# Side-chain variants of a minibinder against a Halococcus PCNA-domain protein

The target was a Halococcus protein containing a proliferating cell nuclear antigen (PCNA) C-terminal domain. Its binding site combined a patch of nonpolar strand residues with neighbouring glutamates and two loops, one acidic and the other built of small nonpolar residues.

Target sequence: MSTESHTYDESSATASIQPDDVDTDTAETECPTLTAAVSVGRVQRFLDAIRTVNDEFQLEVTPDGLTGNVVNDSRTTMGSVRLDASACESYQATAGKITIQTSRLREVTRMTSNRDVMRLTLDGDSQTLNVEADGVECSLQMNESTQMSAVSELDEADHPSVCVLEGGELKRVMKAAGHVATEVDFRIEHTRERFVAEANGDSDRLVAPREAADIEELLVGAVPVASTFNLGYLRQIRRPIHKRTEVTLALGTDSPLLVAFDIADGAGHVEYSIAPVVTTDDDEGDE

The binder was a 63-residue minibinder that met this site with two helices and their connecting loop.

Starting sequence: MSKKAKILAEELKQSTKFLIRMAKKAGRKKLSSALQRAVEIQQKQFKKVSKKFPKQVKKDLAQ

The predicted pose of the binder on its target:
């Protein structure tokens, strides 16, 4: 595992991310209220899925649940991680958004058992998230507000093709491709009805097809679709995916990859958007 | 009919076939979470394409 957050990547093209830290959502936004009791294990799974993208994230609080919205520093990967109110032992909240770091909450989860209940409290007046589990108490200061958007709000890309396969299969493909190259081509072939991952290195090539009959589901579109992705970012977002968890991939041509799956035995829901590697060389796309 | 209109029409056909297939599966047993997510994504895609299709076909027929 690399100690760097992300591999070097000049190919990023996340044009849709444009929160400017300078002022369309000033500090005038009211702090939400929250009183929740939820298992430490579920909080840990929630935080693990967020931190694979970045440590700092926006916690979106609503009466219906919590959503962690996160973007990496290069703005090539976005994530939205959800815990519904029904996944909590108790939950009461008003709507609002705060910016916090995963590392502070994660430290509390490491000092306690996954079976313990974590109590989270925000009052409308404070700039702190209060946390208690198994007699361990801490108060976590909010970071300065940063405007982040949910994946569902920003992802207007067309996804004419969809693939559903087991996490273990996806992880094997990514691992094999990583031995060959730093980028992988994902495509869904209309006429042959298969998902294909292809990696082309300096002297090696991998082609990993998955036939429609050998995976859980494949929707082919009217035409073939293909996009290229940095394996460094794909490798990081695979970490919260359990090998037996089914993963939904939504794919278009030269479009962000949408990756969706459950965590914490269905108590949490994850959606990632990964920007494709964009090139101006039309020779690649001529087929 | 233009090449773009043919592609959009075929996209709607493929989306419809998929959604019907998923409805049949759901009638026999509950869809997995991943399949339900695939359905949700495709319903959104279907709406996008449906809005484009009437305009594109009308435009092409006017030429």
């Amino acid at each position: 595992m690399s100690t760097e957050s992300h591999t070097y990547d000049e190919s990023s093209a996340t044009a849709s991310i444009q929160p400017d830290d300078v002022d369309t959502d000033t500090a005038e936004t009211e702090c939400p209220t929250l009183t929740a009791a939820v298992s430490v294990g579920r909080v840990q799974r929630f935080l693990d899925a967020i931190r694979t993208v970045n440590d700092e994230f926006q916690l979106e609080v609503t009466p219906d649940g919590l959503t962690g919205n996160v973007v990496n520093d290069s703005r090539t990967t976005m994530g939205s991680v959800r815990l519904d109110a029904s996944a909590c032992e108790s939950y009461q909240a008003t709507a609002g958004k705060i910016t916090i770091q995963t590392s502070r909450l994660r430290e509390v989860t490491r000092m306690t058992s996954n079976r313990d209940v974590m109590r989270l409290t925000l009052d409308g007046d404070s700039q702190t998230l209060n946390v208690e589990a198994d007699g361990v108490e801490c108060s976590l200061q909010m970071n300065e507000s940063t405007q982040m958007s949910a994946v569902s709000e920003l992802d207007e890309a067309d996804h004419p093709s969809v693939c559903v396969l087991e996490g273990g299969e996806l992880k094997r493909v990514m691992k094999a491709a990583g031995h060959v190259a730093t980028e992988v081509d994902f495509r869904i072939e209309h006429t042959r009805e298969r998902f294909v991952a292809e990696a082309n290195g300096d002297s090696d090539r991998l082609v990993a097809p998955r036939e429609a009959a050998d995976i859980e589901e494949l929707l082919v579109g009217a035409v073939p679709v293909a996009s290229t992705f940095n394996l460094g970012y794909l490798r990081q977002i695979r970490r919260p995916i359990h090998k037996r968890t089914e993963v939904t991939l939504a794919l278009g041509t030269d479009s962000p990859l949408l990756v969706a799956f459950d965590i914490a035995d269905g108590a949490g829901h994850v959606e990632y958007s990964i920007a494709p590697v964009v090139t101006t060389d039309d020779d690649e796309g001529d087929e | 009919m233009s090449k773009k209109a043919k592609i959009l029409a075929e996209e709607l056909k493929q989306s419809t076939k998929f959604l019907i297939r998923m409805a049949k599966k759901a009638g026999r047993k509950k869809l997995s979470s991943a399949l339900q997510r695939a359905v949700e994504i495709q319903q959104k895609q279907f709406k996008k394409v449906s809005k484009k299709f009437p305009k594109q076909v009308k435009k092409d027929l006017a030429q």

All structures and binding outcomes described here were computed, not measured. Each variant made one mutation in the working design, the best binder sequence up to that point, and was compared with it.

## The helices over the strands and acidic loop

The first variant changed A to T at position 38 in helix 2, where alanine grazed target V162, V164 and T248. Predicted binding after this mutation was weaker, and alanine was kept. Threonine lightly touched target V162 and L219, and the binder shifted. Some new contacts formed, but binder A34 lost its backbone hydrogen bond to target T248, and binder I7 left target V223. The branched side chain probably needed more room than this spot offered.

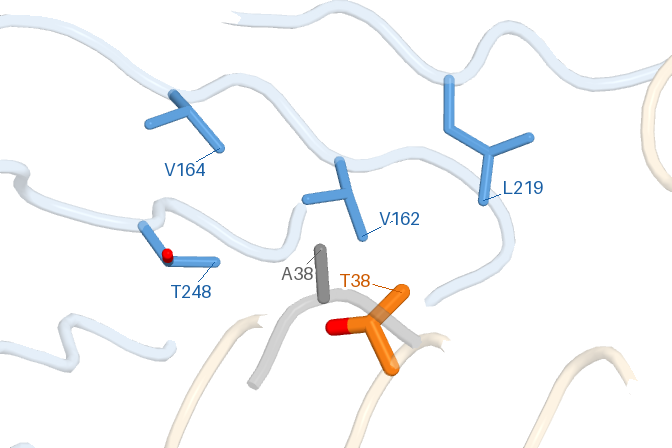
A to T at position 38, with the old side chain gray, the new one orange, and target V162, V164, L219 and T248 blue. The close-ups each come from a single predicted structure, whose polar contacts are dashed; only those that persist from model to model count as bonds in the text.

S to L at position 15 replaced a helix 1 serine that had no lasting contact with the target. After this mutation, the binder was predicted to bind more tightly, and leucine entered the working design. It brushed target L219, while binder A38 settled against target V162 and binder K48 hydrogen-bonded to the backbone of target D155. Leucine's nonpolar surface and greater helix propensity may both have helped.

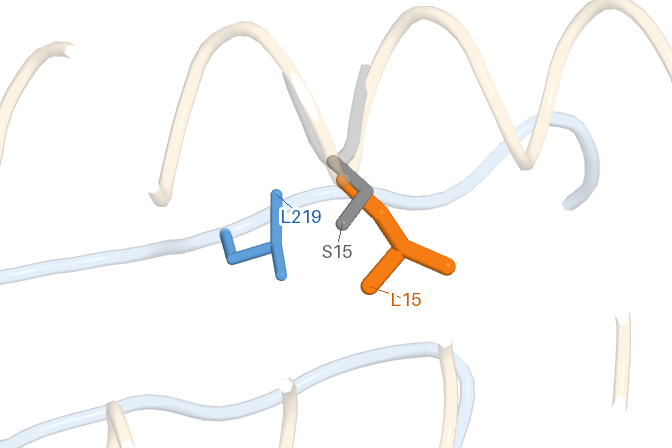
S to L at position 15, with target L219.

K to P at position 52 replaced a helix 2 lysine that formed a salt bridge with target D158. This variant was modelled as a worse binder than the working design and was dropped. Proline made no persistent target contact. The lost charge pair was a likely cause, as was proline's tendency to disrupt helices.

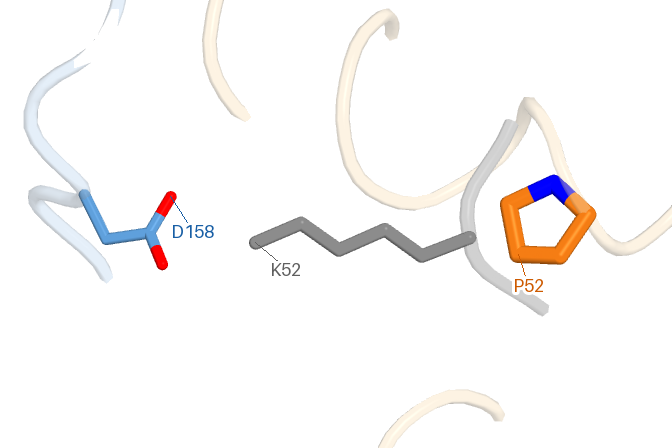
K to P at position 52, with target D158.

Q to G at position 43 removed a helix 2 side chain that did not consistently touch the target. The mutation left predicted affinity about unchanged, and glutamine stayed. Glycine found no partner either, suggesting that this position contributed little to the interface.

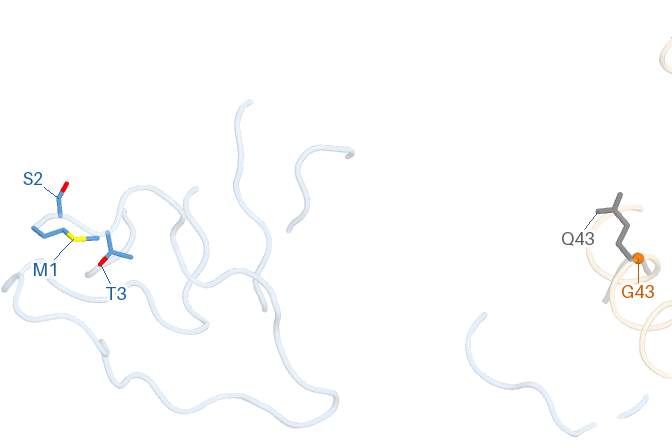
Q to G at position 43, with target M1, S2 and T3.

Q to A at position 45 shortened a helix 2 residue that lay against target D158, H159 and P160 and hydrogen-bonded to the H159 backbone. Relative to the working design, this made a far poorer predicted binder, and glutamine was retained. Alanine kept none of those contacts. Binder I41 also lost target A250, and binder K44 and K48 lost hydrogen bonds to the target backbone. Glutamine appeared to hold this stretch of helix against the acidic loop.

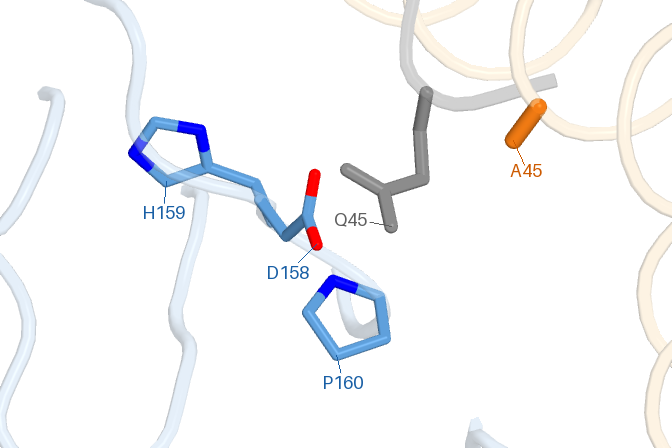
Q to A at position 45, with target D158, H159 and P160.

## The strand glutamates and helix 1

L to K at position 35 altered a residue early in helix 2 that rested against target E217. Computed binding after the mutation was stronger, and lysine was carried forward. It lay along target E216 and E217 and formed salt bridges with E216 and E246, although binder R37 lost contact with target A260. Lysine probably suited this acidic cluster because its long chain preserved packing while its tip supplied a positive charge.

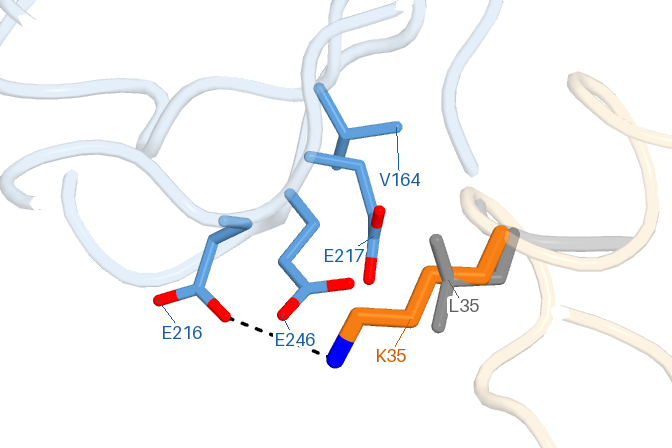
L to K at position 35, with target V164, E216, E217 and E246.

Q to R at position 14 replaced a helix 1 glutamine that skimmed target L219, V220, G221 and A222. Afterwards the binder was expected to bind much as before, so glutamine remained. Arginine hydrogen-bonded to the backbone of target V220 and lay against G221, but these uncharged residues offered it no salt bridge, which may have limited any benefit.

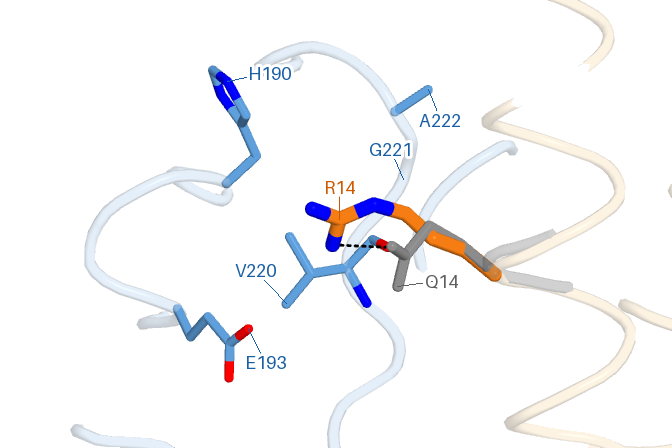
Q to R at position 14, with target H190, E193, V220, G221 and A222.

K to T at position 4 changed a residue near the start of helix 1 with no regular target partner. The variant was predicted to be about as good a binder as the working design and was not adopted. Threonine likewise stayed off the target. Salt bridges appeared from binder R37 to target D155 and from binder K44 to target E153, without evident benefit.

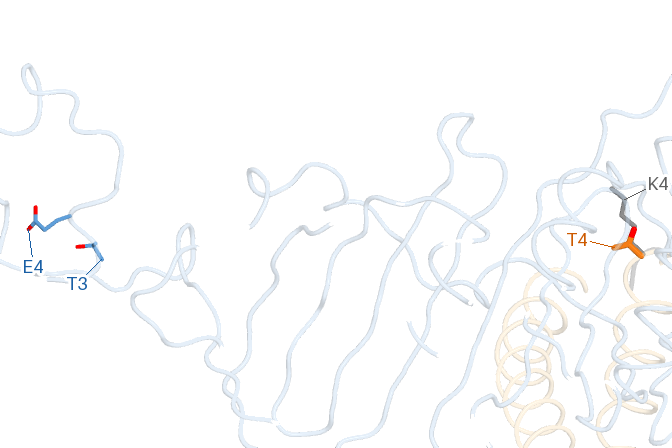
K to T at position 4, with target T3 and E4.

L to F at position 15 enlarged the leucine that lightly touched target L219. The mutation lowered predicted affinity, and leucine was kept. Phenylalanine packed against target P160 and L219, while binder Q45 lost its contact with P160. The ring may have crowded that glutamine, a cost that new salt bridges from binder R37 and K44 apparently did not repay.

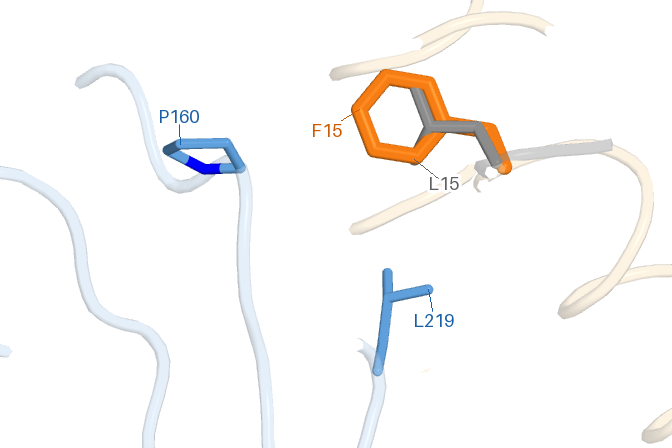
L to F at position 15, with target P160 and L219.

## The middle of helix 2

I to H at position 41 replaced an isoleucine seated on target A250 and L258. Relative to the working design, the mutation gave a much poorer modelled binder and was discarded. Histidine retained target L258 but lost A250, and binder A38 came away from target V162, although binder R37 gained contacts. A flat, polar ring was probably a poor match for this aliphatic patch.

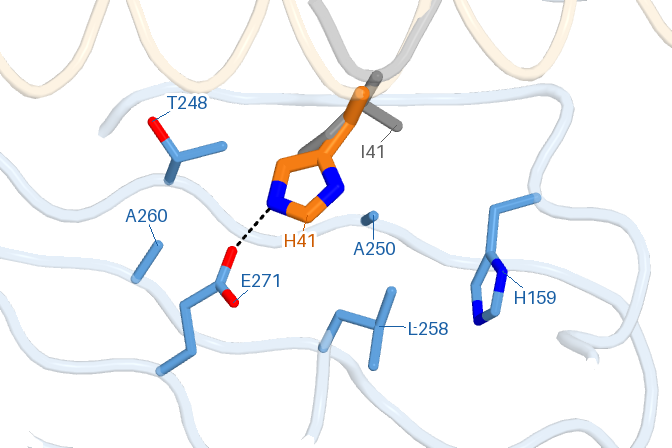
I to H at position 41, with target H159, T248, A250, L258, A260 and E271.

K to H at position 44 changed a lysine that had no stable target contact in the working design. Predicted binding after the mutation was about the same, and lysine stayed. Histidine just reached target D155. Nearby, target D158 gained a hydrogen bond from binder Q45, but lost its salt bridge with binder K52 and lay close to the like charge of binder E11. These effects may have cancelled.

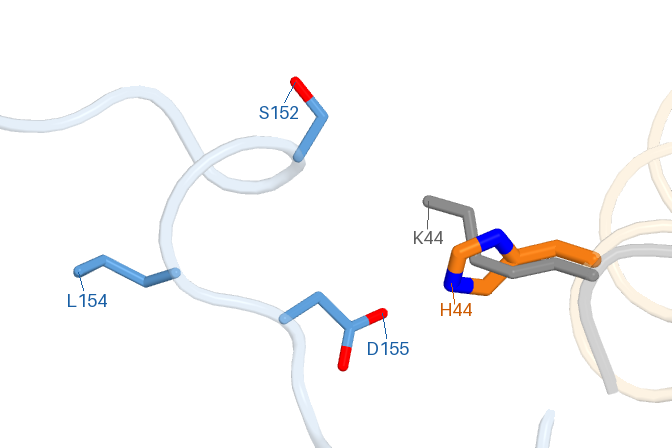
K to H at position 44, with target S152, L154 and D155.

Q to L at position 45 replaced the glutamine that contacted target H159 and P160 and hydrogen-bonded to the H159 backbone. After this mutation, the binder was predicted to bind far more loosely, and glutamine was kept. Leucine touched target D158 and P160 but not H159, and binder K48 lost its hydrogen bond to the backbone of target A157. Nonpolar bulk of similar size seemed unable to substitute for engaging target H159.

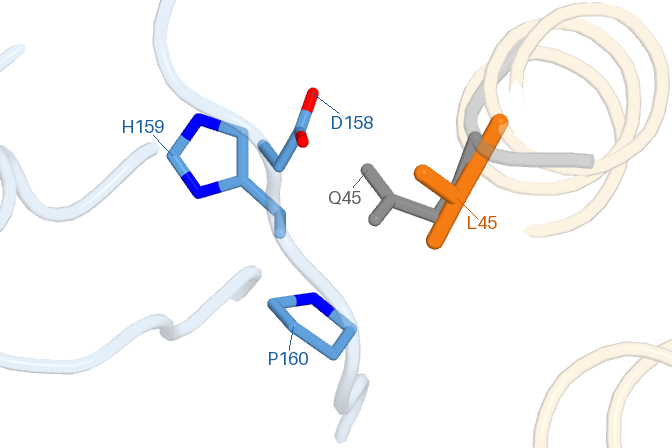
Q to L at position 45, with target D158, H159 and P160.

Q to A at position 42 shortened a glutamine that lay against target V162 and L219 and hydrogen-bonded to the H159 backbone. This variant was computed to be a better binder than the working design and replaced it. Alanine only grazed target L219, and binder A38 lost its packing against target V162. However, binder Q14, L15 and F18 now packed against target V220, L219 and L218, respectively. The smaller residue probably let helix 1 settle closer, outweighing the lost hydrogen bond.

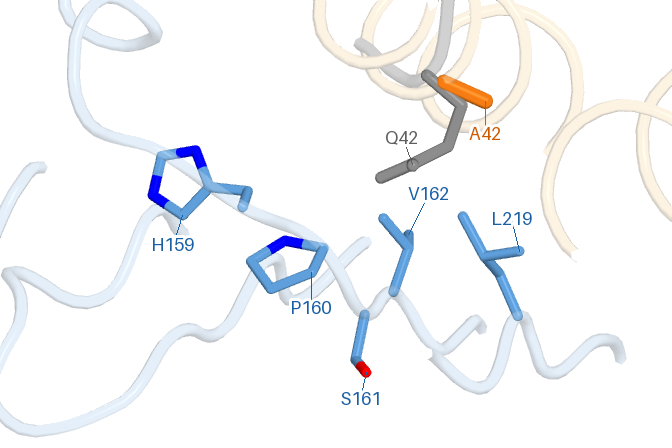
Q to A at position 42, with target H159, P160, S161, V162 and L219.

## The polar margins of the site

K to R at position 48 exchanged a helix 2 lysine that formed a salt bridge with target D158 and hydrogen bonds to the backbone of E156 and A157. The mutation kept modelled affinity roughly unchanged and was not carried forward. Arginine preserved these interactions and added a hydrogen bond to the backbone of target D155. Either long, positive side chain appeared to satisfy the loop.

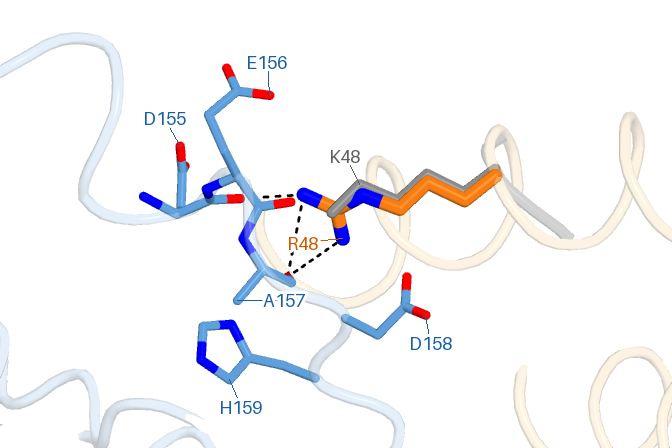
K to R at position 48, with target D155, E156, A157, D158 and H159.

S to K at position 32 replaced a serine in the binder's connecting loop that hydrogen-bonded to target E246. Relative to the working design, this made a poorer predicted binder, so serine remained. Lysine made only glancing contact with target E246, and binder R37 and K44 lost salt bridges to the acidic loop. A short, well-placed hydroxyl was probably worth more than a positive charge that failed to pair.

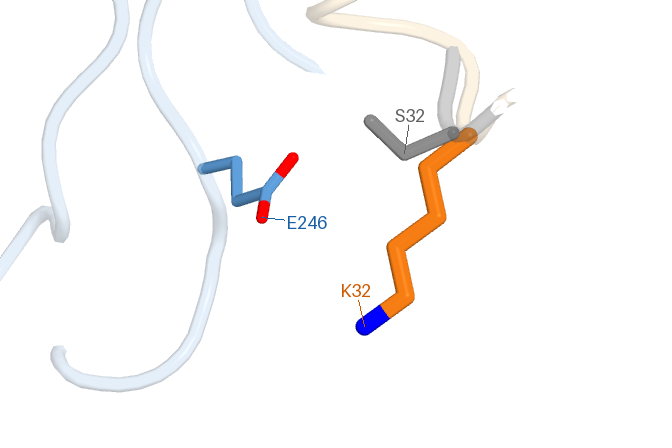
S to K at position 32, with target E246.

Q to Y at position 45 put an aromatic ring in place of the glutamine that rested on target H159 and P160 and hydrogen-bonded to the H159 backbone. Expected binding after the mutation was about the same, and glutamine was retained. Tyrosine lacked that hydrogen bond but covered target D158, H159 and P160. Binder E11 gained contacts with target G221 and A222, while binder R37 and K44 lost salt bridges. Unlike alanine and leucine, tyrosine maintained contact with target H159, which may explain why it was tolerated.

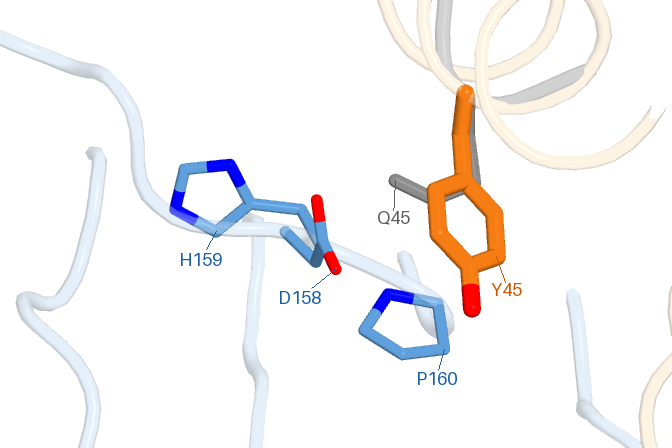
Q to Y at position 45, with target D158, H159 and P160.

## The interface as a whole

The best design combined S to L at position 15, L to K at position 35 and Q to A at position 42. It was predicted to bind far better than the starting design, and its interface was modelled with confidence.

Final sequence: MSKKAKILAEELKQLTKFLIRMAKKAGRKKLSSAKQRAVEIAQKQFKKVSKKFPKQVKKDLAQ

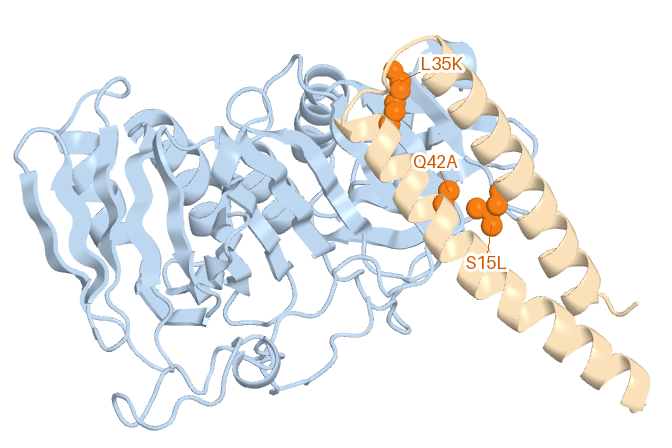
The final complex, with the target pale blue, the binder pale orange, and side chains that differ from the start as orange spheres.

Over the target's nonpolar strand residues, the predictions favored carefully sized binder side chains: isoleucine at 41 against target V162, A250 and L258, leucine at 15 beside binder F18 on target L219, and small alanines at 38 and 42. Position 45 needed a side chain that engaged target H159 as well as P160, as glutamine and tyrosine did. Around this centre they favored positive residues able to reach acidic partners, with lysine at 35 for target E216 and E246, and lysine or arginine at 48 and lysine at 52 for target D158. Serine at 32 supplied a hydrogen bond to target E246.

Binder positions 4, 14, 43 and 44 tolerated the one substitution tried at each. The predictions disfavored added bulk at 38, phenylalanine in place of leucine at 15, histidine at 41, alanine or leucine at 45, lysine at 32 and proline at 52.